# Design review: a nanobody against the copper chaperone CopZ

The starting design was a nanobody lying across the helical face of bacterial CopZ, with CDR2 on an acidic patch, CDR3 on the neighboring helix and its framework against nearby loops. The structures and changes in binding described here were all computed, and none was measured.

Target sequence: MTDVTLKVEGMSCGHCKAAVEKALKGLPGVATVAVDLAAKEVVVRFDGTVTGIDAIKSAIDDAGYDVVS

Starting nanobody: EVQLVESGGGLVQAGGSLRLSCAASGFTVSSAFMTWYRQAPGKEREWVAAISRRGRIDYADSVKGRFTISRDNSKNTVYLQMNSLKPEDTAVYYCNVLIWISSDDLEPYWGQGTQVTVSS

Numbering runs sequentially along each chain and follows no antibody scheme. In CDR2, S52, R53 and R54 made hydrogen bonds or salt bridges to a patch formed by target D61, D62 and D66. Binder F33 covered target S58, A59 and D62, while binder D58 sat near the like-charged target D54. In CDR3, L98 touched target G26, and W100 lay against target A19 and K22. Framework W47 made a backbone hydrogen bond with target V50.

## 1. A32K and L98N

The binder received A32K in CDR1 and L98N in CDR3, and predicted binding declined sharply. A32 had only grazed target D62, and L98 had rested on target G26. The variant could not be placed reliably on CopZ, so no new contacts explained the loss, and neither mutation could be singled out.

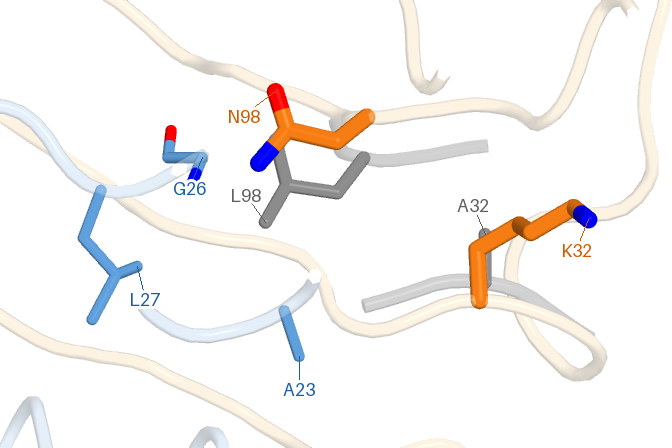
L98N and A32K are overlaid on the starting pose near target A23, G26 and L27, with old side chains gray, new ones orange and target residues blue. Here and below, any dashes link polar atoms that lie close in one sampled model; a bond that most other predictions lack is treated as absent in the text.

## 2. F33Y and S52D

The F33Y, S52D variant was predicted to bind far more weakly than the current lead, still the starting design. F33 had covered target S58, A59 and D62, and S52 had hydrogen-bonded to target D61. The new pose was uncertain. An aspartate facing target D61 and D62 would plausibly be repelled, although the tyrosine's added hydroxyl may also have mattered.

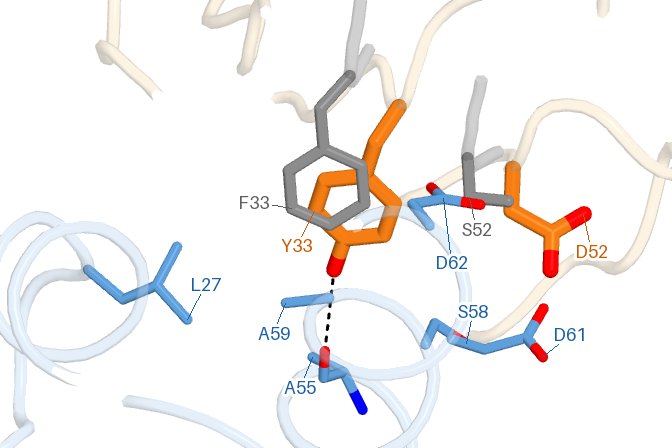
F33Y and S52D are shown with target S58, A59, D61 and D62.

## 3. F33V and L98M

Pairing F33V with L98M was computed to be strongly unfavorable. Both side chains stayed hydrophobic, yet no dependable binding arrangement emerged. Valine may have been too short to replace the ring over target S58, A59 and D62, but its effect could not be separated from replacing the leucine at target G26.

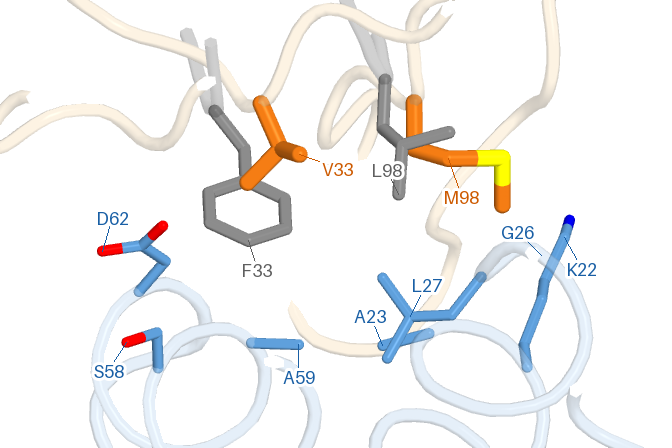
F33V and L98M appear beside target G26, S58, A59 and D62.

## 4. R54S and Y59K

CDR2 was given R54S and Y59K, and the modelled result was a steep decline. R54 had formed salt bridges with target D61 and D66 and hydrogen bonds to the backbone of target D61 and Y65, whereas Y59 had scarcely reached target D54. The variant had no trustworthy pose. Losing the arginine seemed the likelier cause, since serine has neither its charge nor its reach.

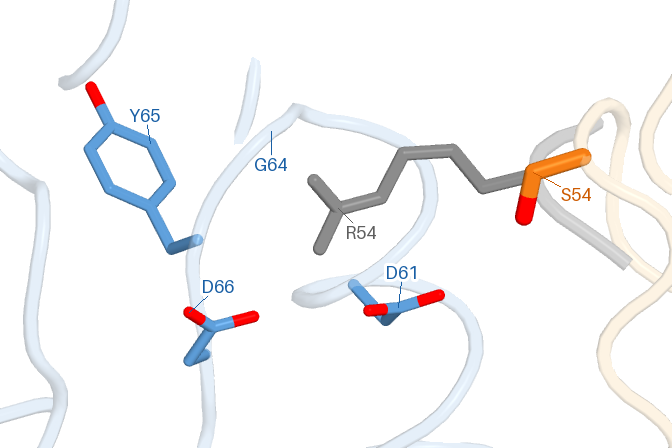
R54S is shown with target D61, G64, Y65 and D66.

## 5. D105R

The D105R variant was predicted to bind about as well as the current lead and was not kept. In CDR3, D105 had only brushed target K22, and the arginine found no lasting partner. Binder E46 gained contact with target V50, while binder D104 lost its hydrogen bond to target K22 and binder L106 left target A23. Charge at this position appeared to matter little in this design.

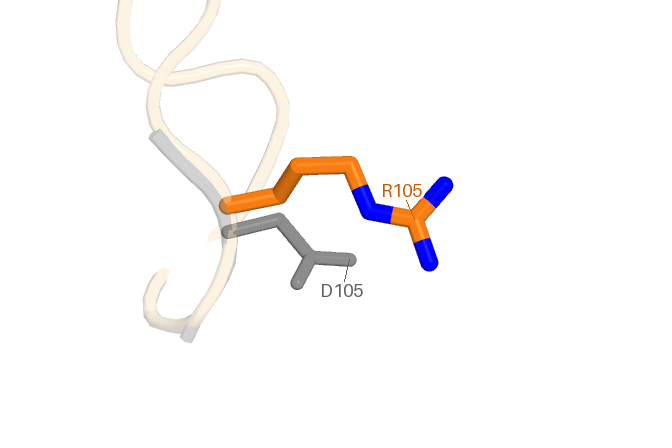
D105R is shown with no target residue near enough to draw.

## 6. S52T and L98R

S52T with L98R was favorable in the prediction, and this variant became the current lead. T52 kept the hydrogen bond to target D61 and, with its extra methyl group, lay against target S58, D61 and D62. R98 exchanged leucine's contact with target G26 for one with L27 and hydrogen-bonded to the backbone of target A23. Either mutation could have supplied the gain, which came despite binder D58 losing its hydrogen bond to target S58.

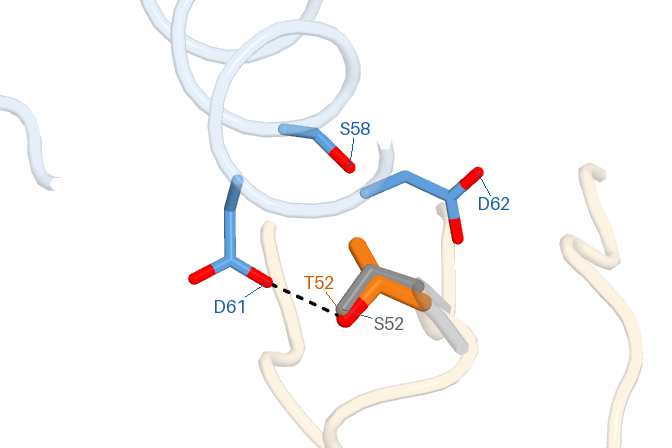
S52T appears with target S58, D61 and D62.

## 7. D104S

D104S was introduced into CDR3, and predicted binding was essentially unchanged. Both residues hydrogen-bonded to target K22 through their own backbone, which probably explained why the side chain made little difference. The current lead retained D104.

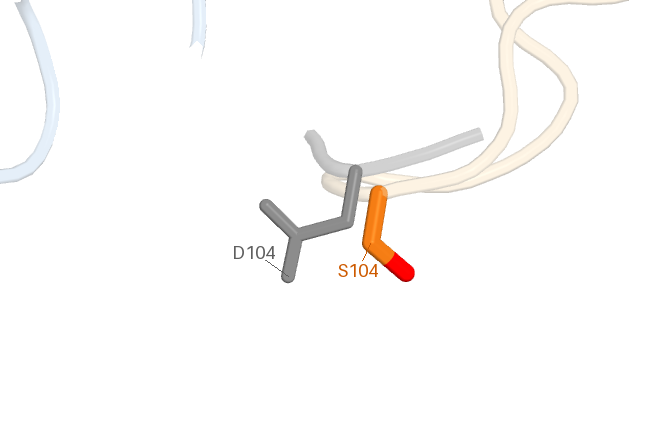
D104S is shown without target residues, as none lay close enough.

## 8. S103F and L106Y

The S103F, L106Y variant was a stronger predicted binder than the current lead and replaced it. S103 had made no persistent contact, whereas F103 reached target H15, C16 and A19. L106 had touched target K22 and A23, and Y106 kept only K22. Binder R98 and W100 settled against target A23, and binder D104 traded its hydrogen bond to target K22 for contact with A18. Covering more of this helix with a ring was a plausible benefit, though neither mutation was tested alone.

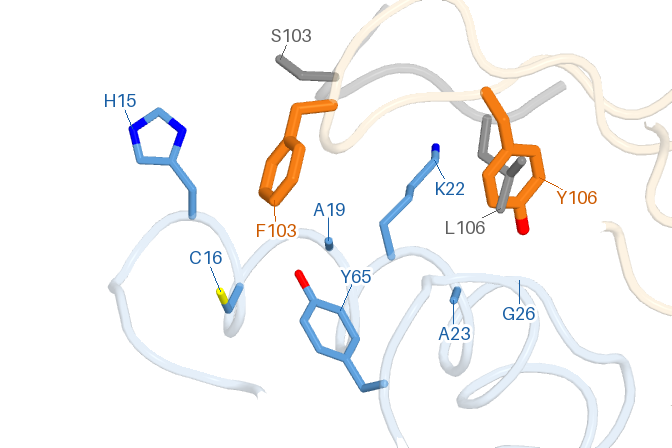
S103F and L106Y are shown with target H15, C16, A19, K22 and A23.

## 9. D58Y

D58Y, in CDR2, was computed to be favorable and was carried forward. The aspartate had touched target S58 and sat close to the negative charge of target D54. Tyrosine instead lay along target K57, S58 and D61. Binder R56 also gained a salt bridge with target D61, and binder F33 picked up contact with target S58. This single mutation probably helped both by relieving repulsion and by laying a broad ring against the helix.

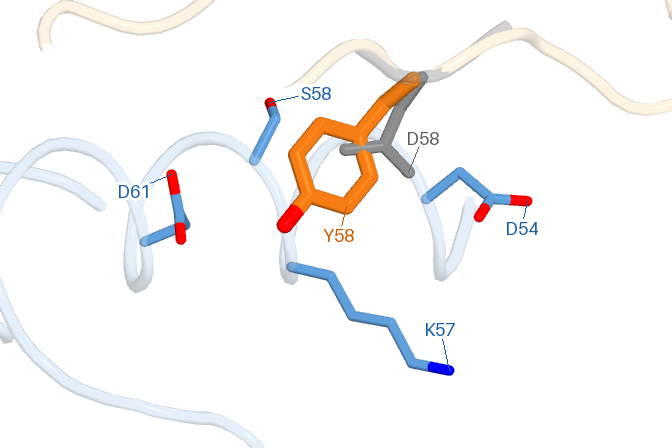
D58Y appears beside target D54, K57, S58 and D61.

## 10. F33M, D105E and P108A

F33M, D105E and P108A were made together, and predicted binding improved, so all were kept. M33 held the contacts with target S58 and D62 but gave up A59. E105 preserved a salt bridge with target K22 that D105 had by then formed, and neither proline nor alanine at binder position 108 engaged the target consistently. Binder Y58 gained contact with target D54, and binder W100 with target A63. These small shifts did not clearly explain the improvement.

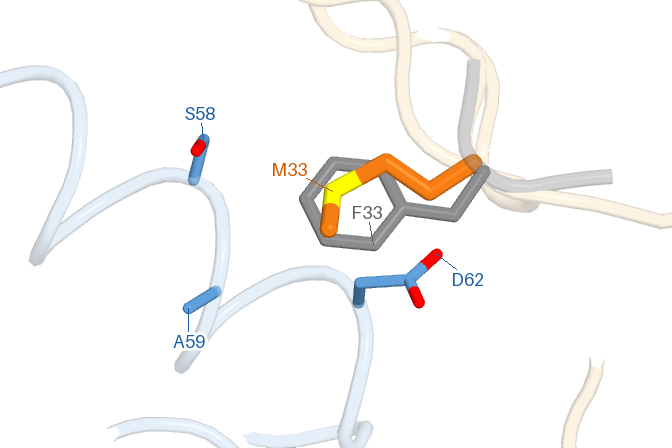
F33M is shown with target S58, A59 and D62.

## 11. T52R and Y58R

The T52R, Y58R variant was expected to bind far more weakly than the current lead. R52 replaced threonine's hydrogen bond to target D61 with a salt bridge but lost contact with target S58 and D62. R58 formed salt bridges with target D54 and D61, where the ring had lain, but approached the positive target K57. Meanwhile, binder R53 lost its hydrogen bonds and close fit with target D62. Crowding and repulsion may have outweighed the new charge pairs.

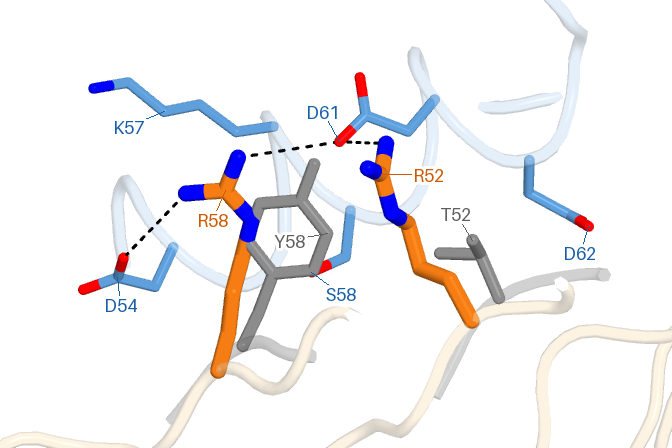
T52R and Y58R appear with target D54, K57, S58, D61 and D62.

## 12. R53N and F103V

R53N with F103V was modelled as unfavorable. R53 had held target D62 through hydrogen bonds and a salt bridge, while the shorter, neutral N53 hardly reached target D61 or D62. V103 still touched target H15, as F103 did in the current lead, so the arginine was the more likely loss. New hydrogen bonds from binder Y58 to target D61 and from binder W100 to the backbone of target D62 evidently did not compensate.

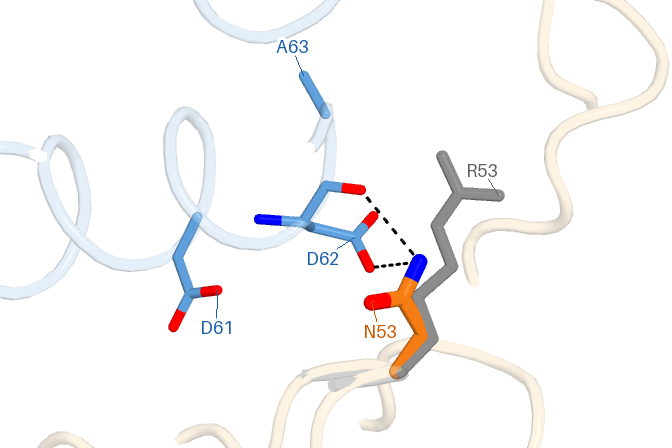
R53N is shown near target D61, D62 and A63.

## 13. Y58M and Y106W

The binder took Y58M and Y106W, and computed binding fell sharply. M58 stayed against target D54, K57 and S58 but left D61, and binder R56 lost its salt bridges with target D61 and D66. W106 kept tyrosine's contact with target K22, added a hydrogen bond to its backbone and reached target G26. The losses clustered in CDR2, suggesting that Y58 helped to position R56, although a cost from the tryptophan could not be excluded.

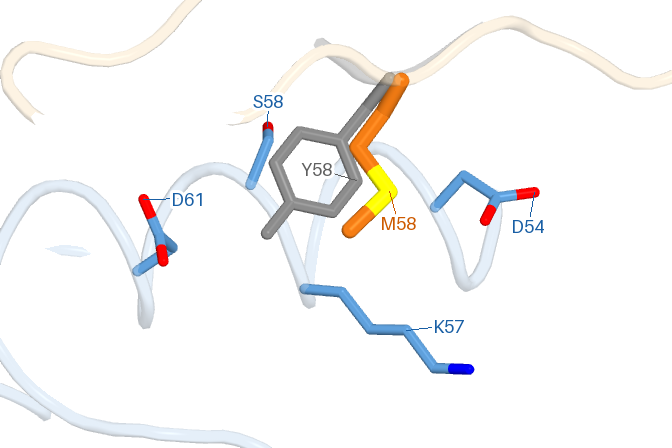
Y58M appears with target D54, K57, S58 and D61.

## 14. M33F, F103S and Y106I

The M33F, F103S, Y106I variant was a weaker predicted binder than the current lead. F33 regained target A59 and I106 touched target A23 as well as K22, but S103 let go of target H15. Binder R98 and D104 lost their close contacts with target A23 and A18, respectively, and binder W100 reached target A19 but lost its hydrogen bond to D62. A looser CDR3 was one possible explanation, though the return to F33 could also have contributed.

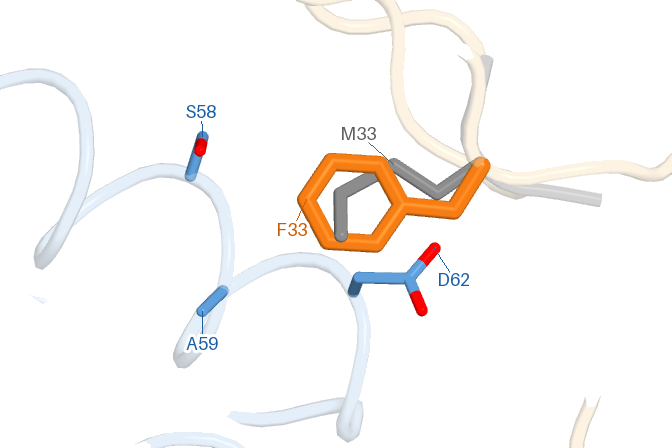
M33F is shown beside target S58, A59 and D62.

## 15. F103Y

F103Y had no appreciable effect on predicted binding, and the current lead kept F103. Either ring rested on target H15, and the added hydroxyl appeared to find no partner.

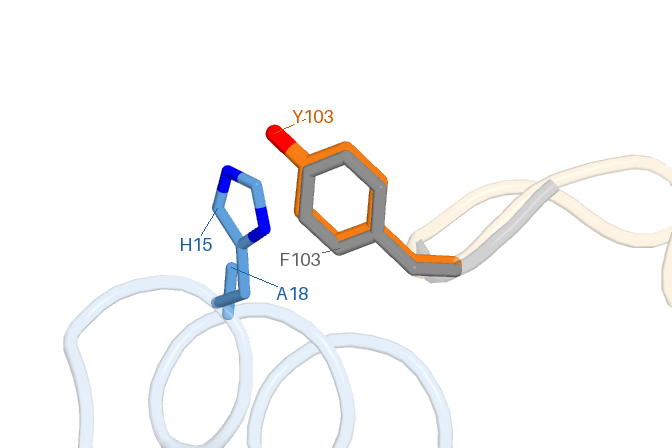
F103Y appears with target H15 and A18.

## 16. Y58N and W100R

Y58N and W100R were introduced, and the predicted outcome was a large decline. N58 touched target D54 and hydrogen-bonded to target S58 but no longer covered K57 or D61. W100 had lain against target K22, A23 and A63 and hydrogen-bonded to D62, whereas R100 merely skimmed target A19 and A63. Binder R56 lost its salt bridge with target D66, and binder R98 and D104 also lost contacts, although M33 and R54 gained some. Removing either aromatic side chain could have caused the decline.

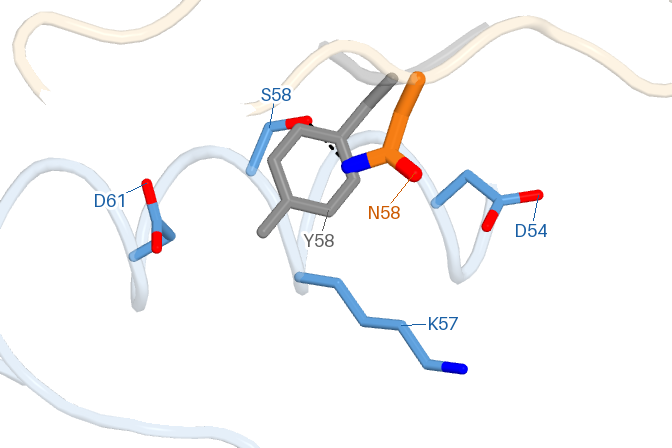
Y58N is shown with target D54, K57, S58 and D61.

## The resulting design

Variant 10 was the best overall, with a confidently modelled interface and far better predicted binding than the start. It carried F33M, S52T, D58Y, L98R, S103F, D105E, L106Y and P108A.

Final sequence: EVQLVESGGGLVQAGGSLRLSCAASGFTVSSAMMTWYRQAPGKEREWVAAITRRGRIYYADSVKGRFTISRDNSKNTVYLQMNSLKPEDTAVYYCNVRIWISFDEYEAYWGQGTQVTVSS

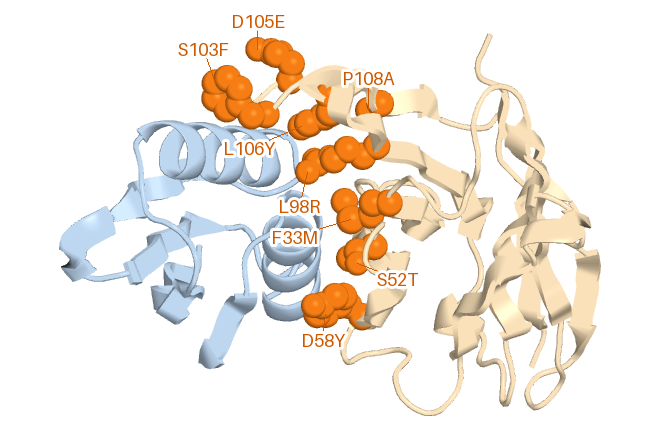
The whole complex shows CopZ in pale blue and the nanobody in pale orange, with side chains that differ from the start as orange spheres.

## What CopZ wants from a binder

The predictions favored arginines at binder positions 53, 54 and 56, facing target D61, D62 and D66, alongside a small hydroxyl-bearing residue at 52. Tyrosine at binder position 58 had the clearest support, as the only mutation that improved predicted binding when made alone. Methionine or phenylalanine at binder position 33 covered target S58 and D62. Framework Y37, W47 and K64 held target P28, V50 and D54, respectively, but were never varied.

In CDR3, the favored designs had R98 reaching the backbone of target A23, W100 spanning the helices, a ring at 103 against target H15, and E105 and Y106 beside target K22. Much of that evidence came from combined mutations. The single changes D104S, D105R and F103Y were tolerated where tried.

The predictions argued against acidic side chains at binder positions 52 and 58, shortening R53 or R54, and giving up Y58 or W100. They also disfavored arginines at 52 and 58 together, suggesting that added positive charge suited this acidic surface only if it left the existing fit intact.